Biochemist: Which surface does this nanobody cover on its target, a bacterial DUF2218 domain-containing protein?

The target sequence is: MIVLQIVPRAGTDAYKLLRDKVTHEARTWSWRNKAKTRLQHVQKRAGYIEVGSAEGVVVAQIVPAKESDQFFLAEKFIGRLIAWFADDLATINLQFLDVPRTKKKK

The starting nanobody is: QLQLVESGGGLVQAGGSLRLSCTASGSVDRMGWFRQGPGKEREFVAVIFVELGTTYYVDSVKGRFTISRDNAKNTLYLQMNSLKSEDTAVYYCAATETFGSTGWAYWGKGTRVTVSS

Backbone model:
């Protein structure tokens, strides 16, 4: 499982930047849902990226259709983060996690 | 209505340690700590995304504070080490139910931490 932590420079909100860029300018990425928390690439069969945020920091989970699609989605998404926001971001941290996604609790 | 109840605040000497707890009455994924010092605005301290285990801290507490969660007890912790007088504040627990969201839906009433010289 691939997870990204996207940390902005001080005074910047990475979710707001991502939301506005994808909503108004991006051609290869779009929102899959009205809440603007699920990103999809134009190759929609590859899966999607689920995003959450707190205090301007974005946490992104790659949700691939097939296991190999996770590398495609991560590569394409990181490339866009660099190209769009190089001056706005402090770090982009990528983690390879073995723990399965927690099941929804009652 | 989801409730957050903080505990563990108190008086501690500079250089000392303290552990804060926050128990949630229902299911939450994103949990965090904020603090408000005397005459100051409330500021972010730390966040955990529970499902993924990802954490983030404000720079002033990195290396000194550790946010963690006990899923069995539905309890958030803040381990505070190497405390400084600047850490004196009321500490608030905050949460929201789902990972794929923004903002904070629920807040506790706070627990007071005083760090003496």
């Amino acid at each position: 499982m691939i997870v990204l932590q996207i940390v902005p420079r001080a005074g910047t909100d990475a979710y707001k930047l991502l939301r506005d860029k994808v909503t108004h300018e991006a051609r290869t990425w779009s929102w899959r849902n009205k809440a603007k928390t699920r990103l999809q690439h134009v190759q929609k069969r590859a899966g999607y990226i689920e995003v959450g945020s707190a205090e301007g920091v974005v946490v992104a989970q790659i949700v691939p259709a097939k296991e190999s699609d996770q590398f495609f989605l991560a590569e394409k998404f990181i490339g866009r983060l660099i190209a769009w926001f190089a001056d706005d971001l402090a770090t982009i941290n990528l983690q390879f996690l073995d723990v399965p996604r927690t099941k929804k609790k009652k | 209505q989801l409730q957050l109840v903080e505990s563990g605040g108190g008086l501690v000497q500079a250089g000392g340690s303290l552990r804060l707890s926050c128990t949630a009455s229902g299911s939450v994924d994103r949990m965090g700590w904020f603090r408000q010092g005397p005459g100051k605005e409330r500021e972010f301290v730390a966040v955990i995304f529970v499902e993924l285990g990802t954490t983030y801290y404000v720079d002033s507490v990195k290396g000194r504070f550790t946010i963690s969660r006990d899923n069995a007890k539905n309890t958030l912790y803040l381990q505070m080490n190497s405390l400084k007088s600047e850490d004196t504040a009321v500490y608030y627990c905050a949460a929201t139910e789902t990972f794929g969201s923004t903002g904070w839906a629920y807040w506790g009433k706070g627990t007071r931490v005083t760090v003496s010289s």

Structural biologist: Mostly β-strands, where the target's hydrophobic V3, V7, A54, V57 and V59 lie among its polar Q5, E50, S53, E55 and Q61. Numbering is sequential along each chain and follows no antibody scheme. All structures and binding effects here are computed predictions rather than measurements.

Biochemist: The first step is S27→R, at a CDR1 serine with no stable target contact. Would ordering it give me a better binder?

Structural biologist: No, an equivalent one is predicted. Arginine finds no lasting partner either, so the starting design remains the running best.

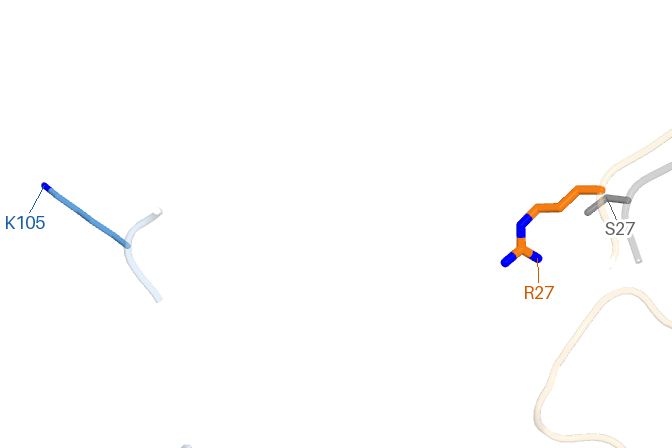
S27→R is shown with target K105, with the old side chain gray, the new one orange and target residues blue. Throughout, dashed lines are the polar contacts of just the one model drawn; the text follows the consensus of the predictions, so the two can differ.

Biochemist: Binder R30 hydrogen-bonds to the backbone of target S53, while E51 in CDR2 grazes target R101 and T102. True or false: R30→L + E51→Y and the running best bind about equally?

Structural biologist: False; predicted binding is far worse. The variant has no reliable placement on the target. Losing arginine's hydrogen bond may contribute, but the two effects cannot be separated.

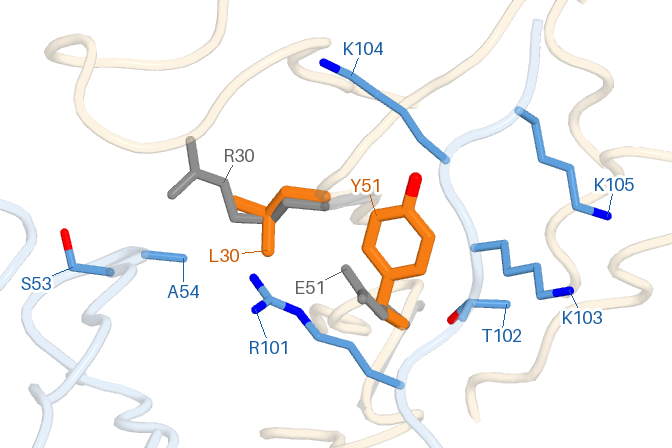
R30→L + E51→Y is overlaid on the earlier pose, with target S53, A54 and R101 through K105.

Biochemist: F99 in CDR3 rests against target E50, V51, G52, V59 and Q61. Would F99→I bind more weakly or more strongly?

Structural biologist: Probably neither; the predictions are roughly equal. Isoleucine keeps target E50, V59 and Q61 and adds a backbone hydrogen bond with target G52. The pose shifts, and gains and losses elsewhere seem to cancel. F99 stays.

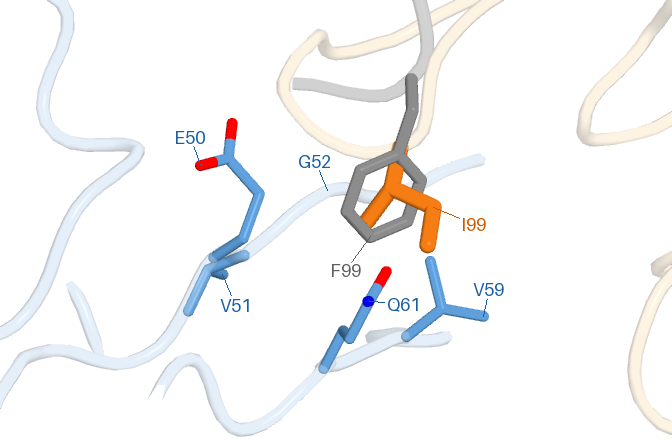
F99→I is shown with target E50, V51, G52, V59 and Q61.

Biochemist: S101 in CDR3 shares a backbone-to-backbone hydrogen bond with target S53. How does S101→I affect the thermodynamic favourability of binding?

Structural biologist: It goes down sharply in the prediction, and no dependable pose emerges. A larger, branched side chain may keep the two backbones from meeting comfortably.

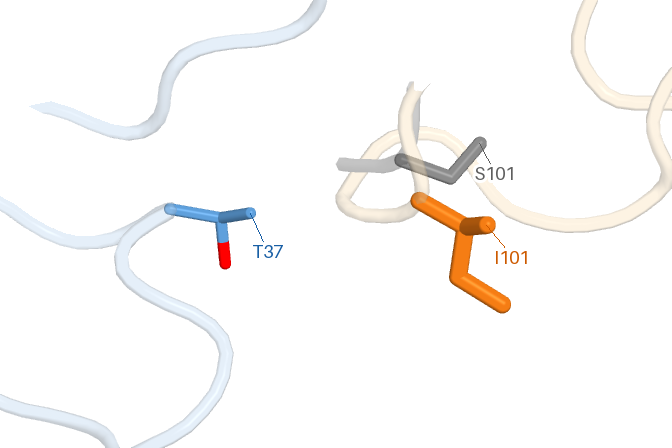
S101→I is shown with target T37.

Biochemist: In CDR2, E51 only brushes the target's tail, and T54 touches target V59. Would ordering E51→N + T54→Y give me a better binder?

Structural biologist: Yes, a far better one by prediction, and it becomes the running best. N51 has no steady contact, while Y54 lies against target Q5 and V59. Binder T102 gains target S53, although binder L52 loses target M1 and Q61, and binder T55 loses its hydrogen bond to target Q5. The ring may cover the sheet better, and removing a charge may help, but neither replacement can take sole credit.

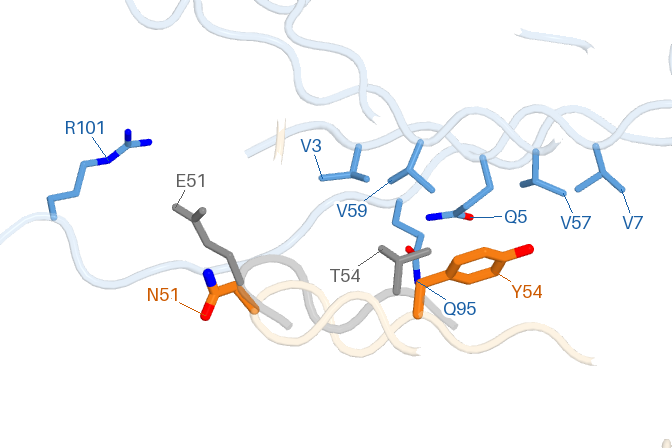
E51→N + T54→Y is shown with target V3, Q5, V7, V57, V59, Q95 and R101.

Biochemist: G100 in CDR3 lightly touches target T37, E50 and V51. True or false: G100→V binds about as well as the running best?

Structural biologist: False; it is predicted to bind far worse, with no settled position on the target. Glycine's small size or backbone flexibility may be needed here.

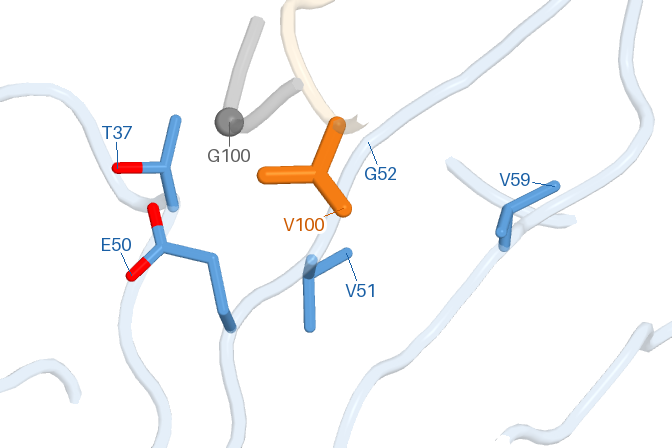
G100→V is shown with target T37, E50, V51, G52 and V59.

Biochemist: Back at binder S101, with its backbone bond to target S53, would S101→L be weaker or stronger?

Structural biologist: Much weaker, the prediction says. The bond disappears, leucine only skims target G52 and S53, and binder T102 loses target S53. The loop probably sits less snugly.

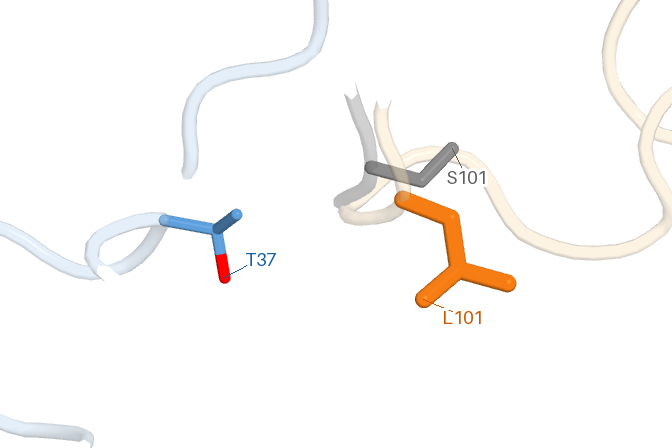
S101→L is shown with target T37.

Biochemist: How does S101→F, at that same hydrogen-bonded serine, affect the favourability of binding?

Structural biologist: It is computed to go down, though less steeply. The backbone bond to target S53 survives, so the contacts don't explain the loss. All three larger, hydrophobic replacements do worse, suggesting a preference for something small and polar, though size alone doesn't set the penalty.

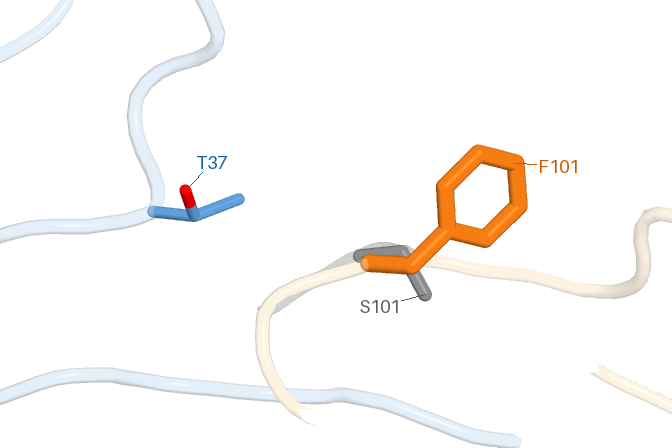
S101→F is shown with target T37.

Biochemist: Binder Y56 touches target V57, and T102 in CDR3 touches target Y15 and S53. Would Y56→P + T102→V be a better binder to order?

Structural biologist: No, a worse one is expected. V102 keeps both contacts, but P56 has no steady partner, and target V59 now meets binder L52 instead of Y54. Proline removes a ring and may distort the backbone, though valine's missing hydroxyl could also matter.

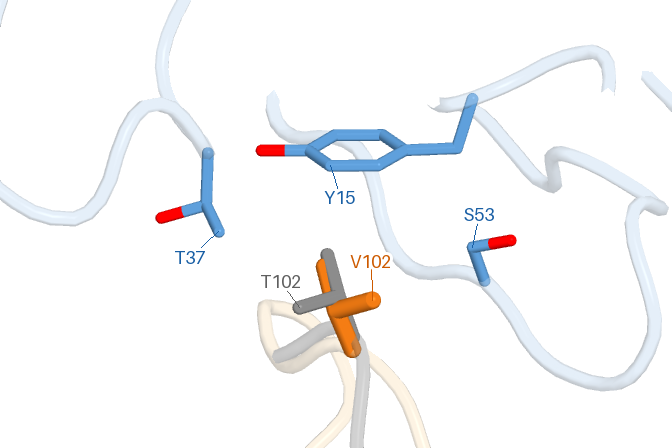
T102→V is shown with target Y15, T37 and S53.

Biochemist: L52 in CDR2 touches just target V3 in the running best. True or false: L52→F leaves binding about the same?

Structural biologist: False; the variant is predicted to bind better and becomes the running best. F52 reaches target M1, V3, V59 and Q61. Binder Y54 gains target V57, while binder T102 loses target S53. The broad ring probably covers this largely hydrophobic patch more fully than leucine.

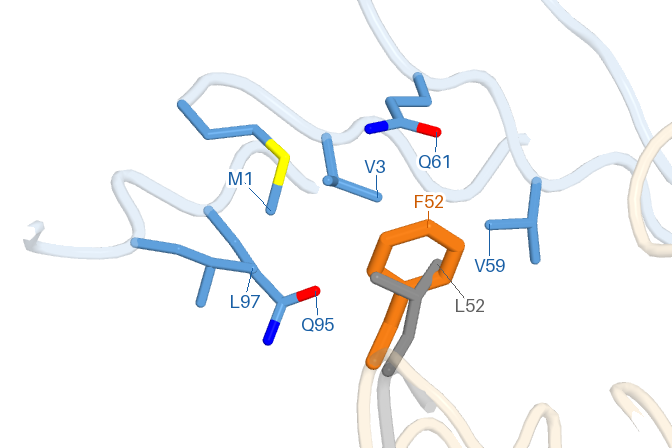
L52→F is shown with target M1, V3, V59, Q61, Q95 and L97.

Biochemist: G103 in CDR3 also shares a backbone hydrogen bond with target S53. Would G103→Q weaken binding or strengthen it?

Structural biologist: Weaken it, according to the prediction. Q103 loses that bond and holds no other contact, although binder F49 gains target A54 and binder T102 regains target S53. A side chain here may disturb the backbone pairing.

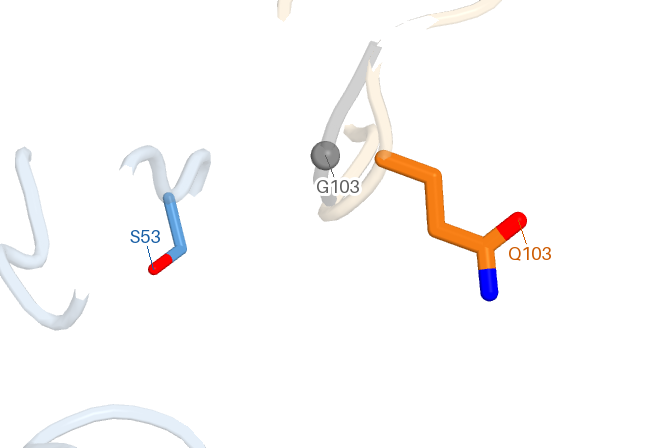
G103→Q is shown with target S53.

Biochemist: Binder R30 now only grazes target G52, S53 and A54, while binder F99 still covers target E50 through G52, V59 and Q61. What does R30→S + F99→A do to the favourability of binding?

Structural biologist: The predicted favourability falls steeply, and the complex has no trustworthy arrangement. Since isoleucine is tolerated at binder position 99 in the starting design, alanine may be too small, but losing arginine could contribute too.

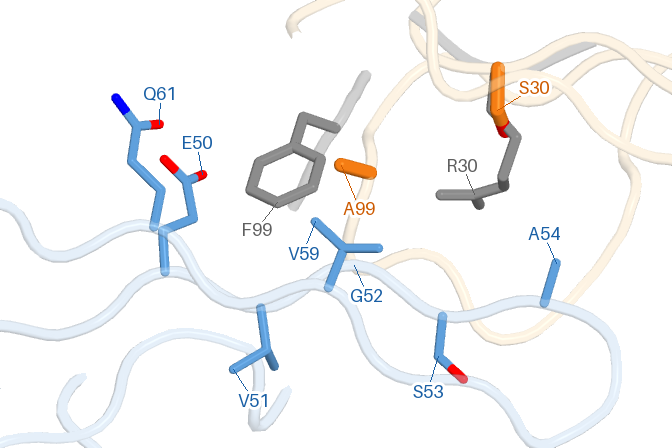
R30→S + F99→A is overlaid on the earlier pose, with target E50 through A54, V59 and Q61.

Biochemist: Binder Y54 covers target Q5, V57 and V59, and binder Y56 shares that V57. Would ordering Y54→E + Y56→L improve on what I have?

Structural biologist: No, it is predicted to be a far worse binder, and its position is uncertain. Both rings are gone, and a charge beside the target's valines would probably be costly to bury.

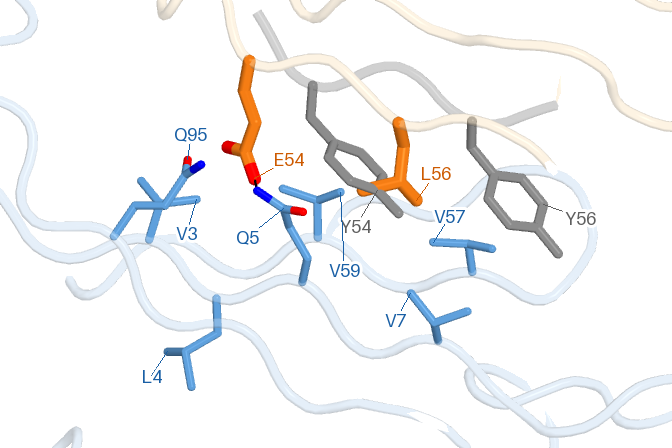
Y54→E + Y56→L is shown with target V3, L4, Q5, V7, V57, V59 and Q95.

Biochemist: The backbone of binder G100 now hydrogen-bonds to target T37, and that of binder S101 to target S53. True or false: G100→I + S101→L matches the running best?

Structural biologist: False; computed binding is far worse, with no convincing pose. S101→L is already harmful alone in an earlier design, and isoleucine may crowd the loop further.

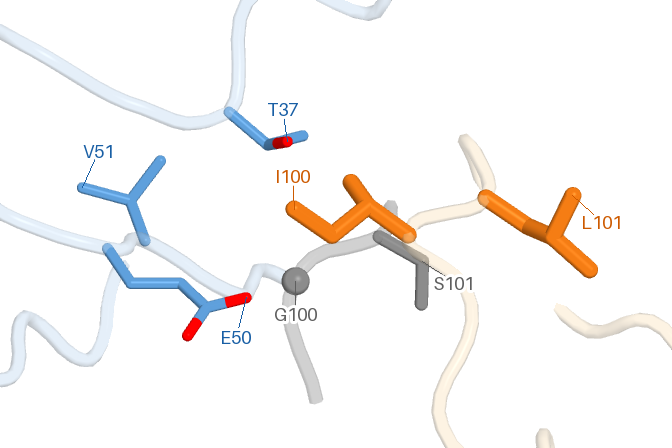
G100→I + S101→L is overlaid on the earlier pose, with target T37, E50 and V51.

Biochemist: Would G103→L, at the binder glycine paired with target S53, be weaker or stronger?

Structural biologist: Far weaker is the expectation, and the variant cannot be placed reliably. Polar glutamine and hydrophobic leucine both do worse, which points to limited room or a backbone shape that suits glycine.

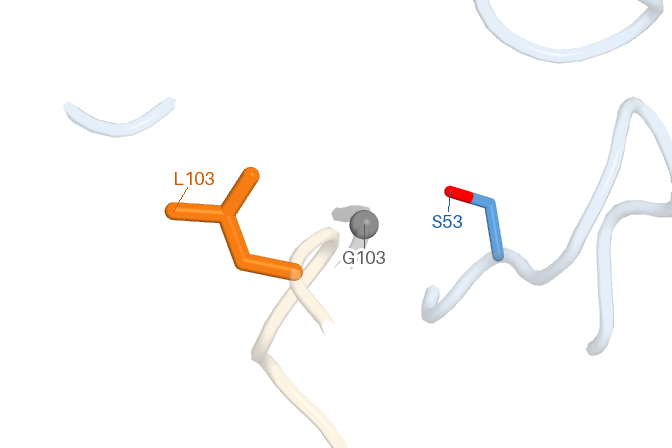
G103→L is shown with target S53.

Biochemist: How does favourability respond to G100→Y, at the binder glycine bonded to target T37?

Structural biologist: It drops greatly in the prediction. Tyrosine meets target E50, but the bond to target T37 is gone and the pose shifts. Binder F99 loses target V51, binder G103 its bond to target S53, and binder W104 its contact with target A54. Accommodating the ring apparently displaces CDR3.

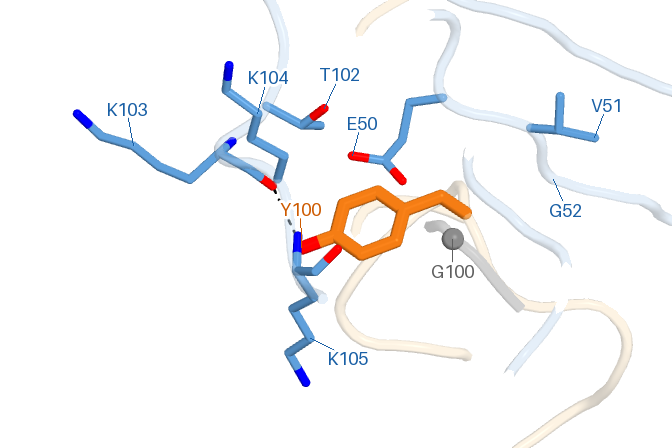
G100→Y is shown with target E50, V51, G52 and T102 through K105.

Biochemist: Binder F49 lies against target S53 and V59, and binder G100 bonds to target T37. Would ordering F49→Y + G100→P give me a better binder?

Structural biologist: No, a far worse one is predicted, with no clear binding arrangement. Proline restricts the backbone and lacks an amide hydrogen, so it plausibly suits this glycine site poorly. Tyrosine's own effect is unresolved.

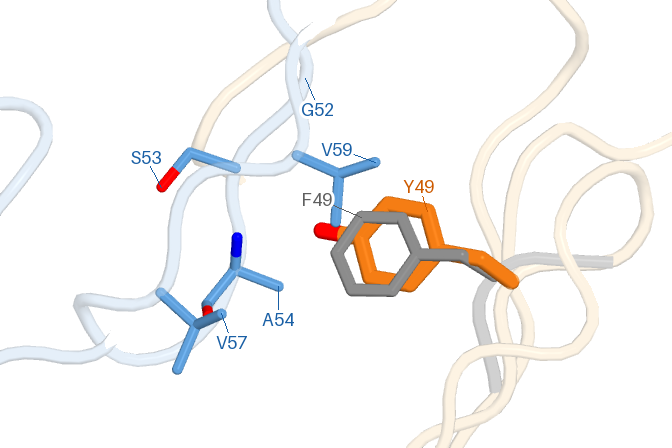
F49→Y is overlaid on the earlier pose, with target G52, S53, A54, V57 and V59.

Biochemist: Binder F49 has those same contacts, and binder T102 touches target Y15. True or false: F49→Q + T102→I binds about as well as the running best?

Structural biologist: False; modelled binding is far worse. Q49 keeps only target V59, while I102 touches target Y15, T37, G52 and S53. Binder F52 loses target V59 and Q61, and binder F99 trades target G52 for A60. Looser aromatic packing may outweigh isoleucine's added contacts, though either replacement could be responsible.

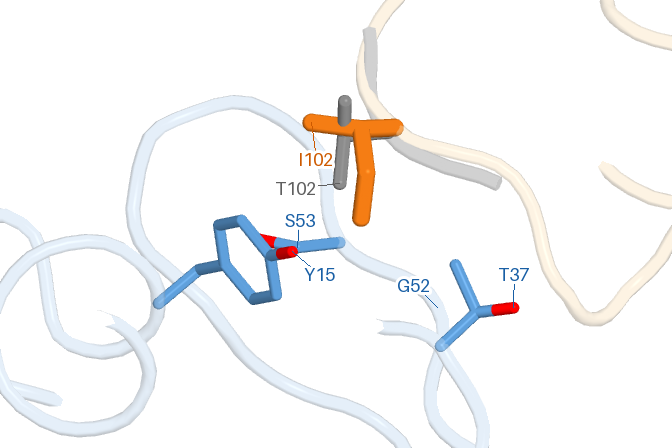
T102→I is shown with target Y15, T37, G52 and S53.

Biochemist: Binder F52 spans target M1, V3, V59 and Q61, and binder S101 pairs with target S53. Would F52→V + S101→I be weaker or stronger?

Structural biologist: Much weaker, as modelled. V52 reaches only target V3, and I101 merely brushes the surface. Binder positions 101 and 103 lose their bonds to target S53, and binder Y54 loses target V57. Both sheet coverage and backbone pairing seem to suffer.

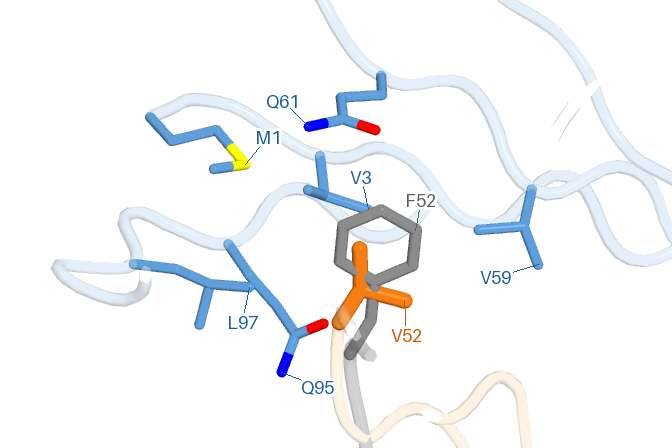
F52→V is shown with target M1, V3, V59, Q61, Q95 and L97.

Biochemist: Which design ranks best overall?

Structural biologist: The one carrying E51→N + L52→F + T54→Y. It is predicted to bind far better than the start, with a confidently modelled interface.

Its sequence is: QLQLVESGGGLVQAGGSLRLSCTASGSVDRMGWFRQGPGKEREFVAVIFVNFGYTYYVDSVKGRFTISRDNAKNTLYLQMNSLKSEDTAVYYCAATETFGSTGWAYWGKGTRVTVSS

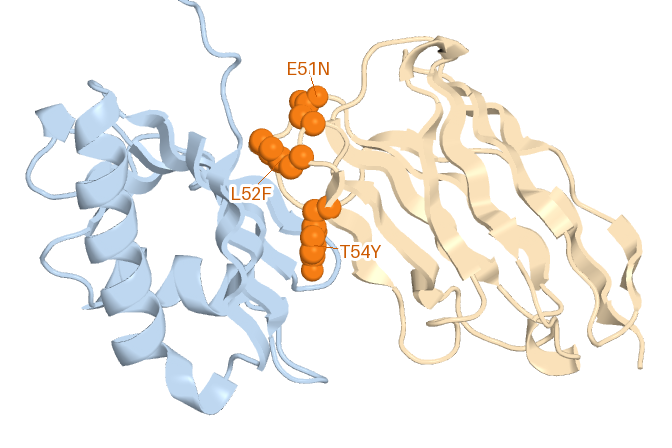
The whole final complex shows the target in pale blue and the binder in pale orange, with side chains that differ from the start as orange spheres.

Biochemist: So what does this target want from a binder?

Structural biologist: The predictions favor aromatic rings over its valine-rich sheet: binder F49, F52, Y54 and Y56 together cover target V3, V57 and V59. The evidence is cleanest for F52, since Y54 arrives together with N51. Binder position 99 appears to want a substantial hydrophobic side chain, with phenylalanine and isoleucine comparable.

They also favor small residues in CDR3, where G100 hydrogen-bonds to target T37, and S101 and G103 pair with the backbone of target S53. Binder T102 meets target Y15, and binder F34, F44 and W104 surround target E55, though no step tests those three aromatics.

What the predictions disfavor most consistently is added bulk at binder positions 100, 101 and 103. Variants that remove the rings at binder positions 49, 52, 54 or 56 also fare worse, although each carries a second replacement.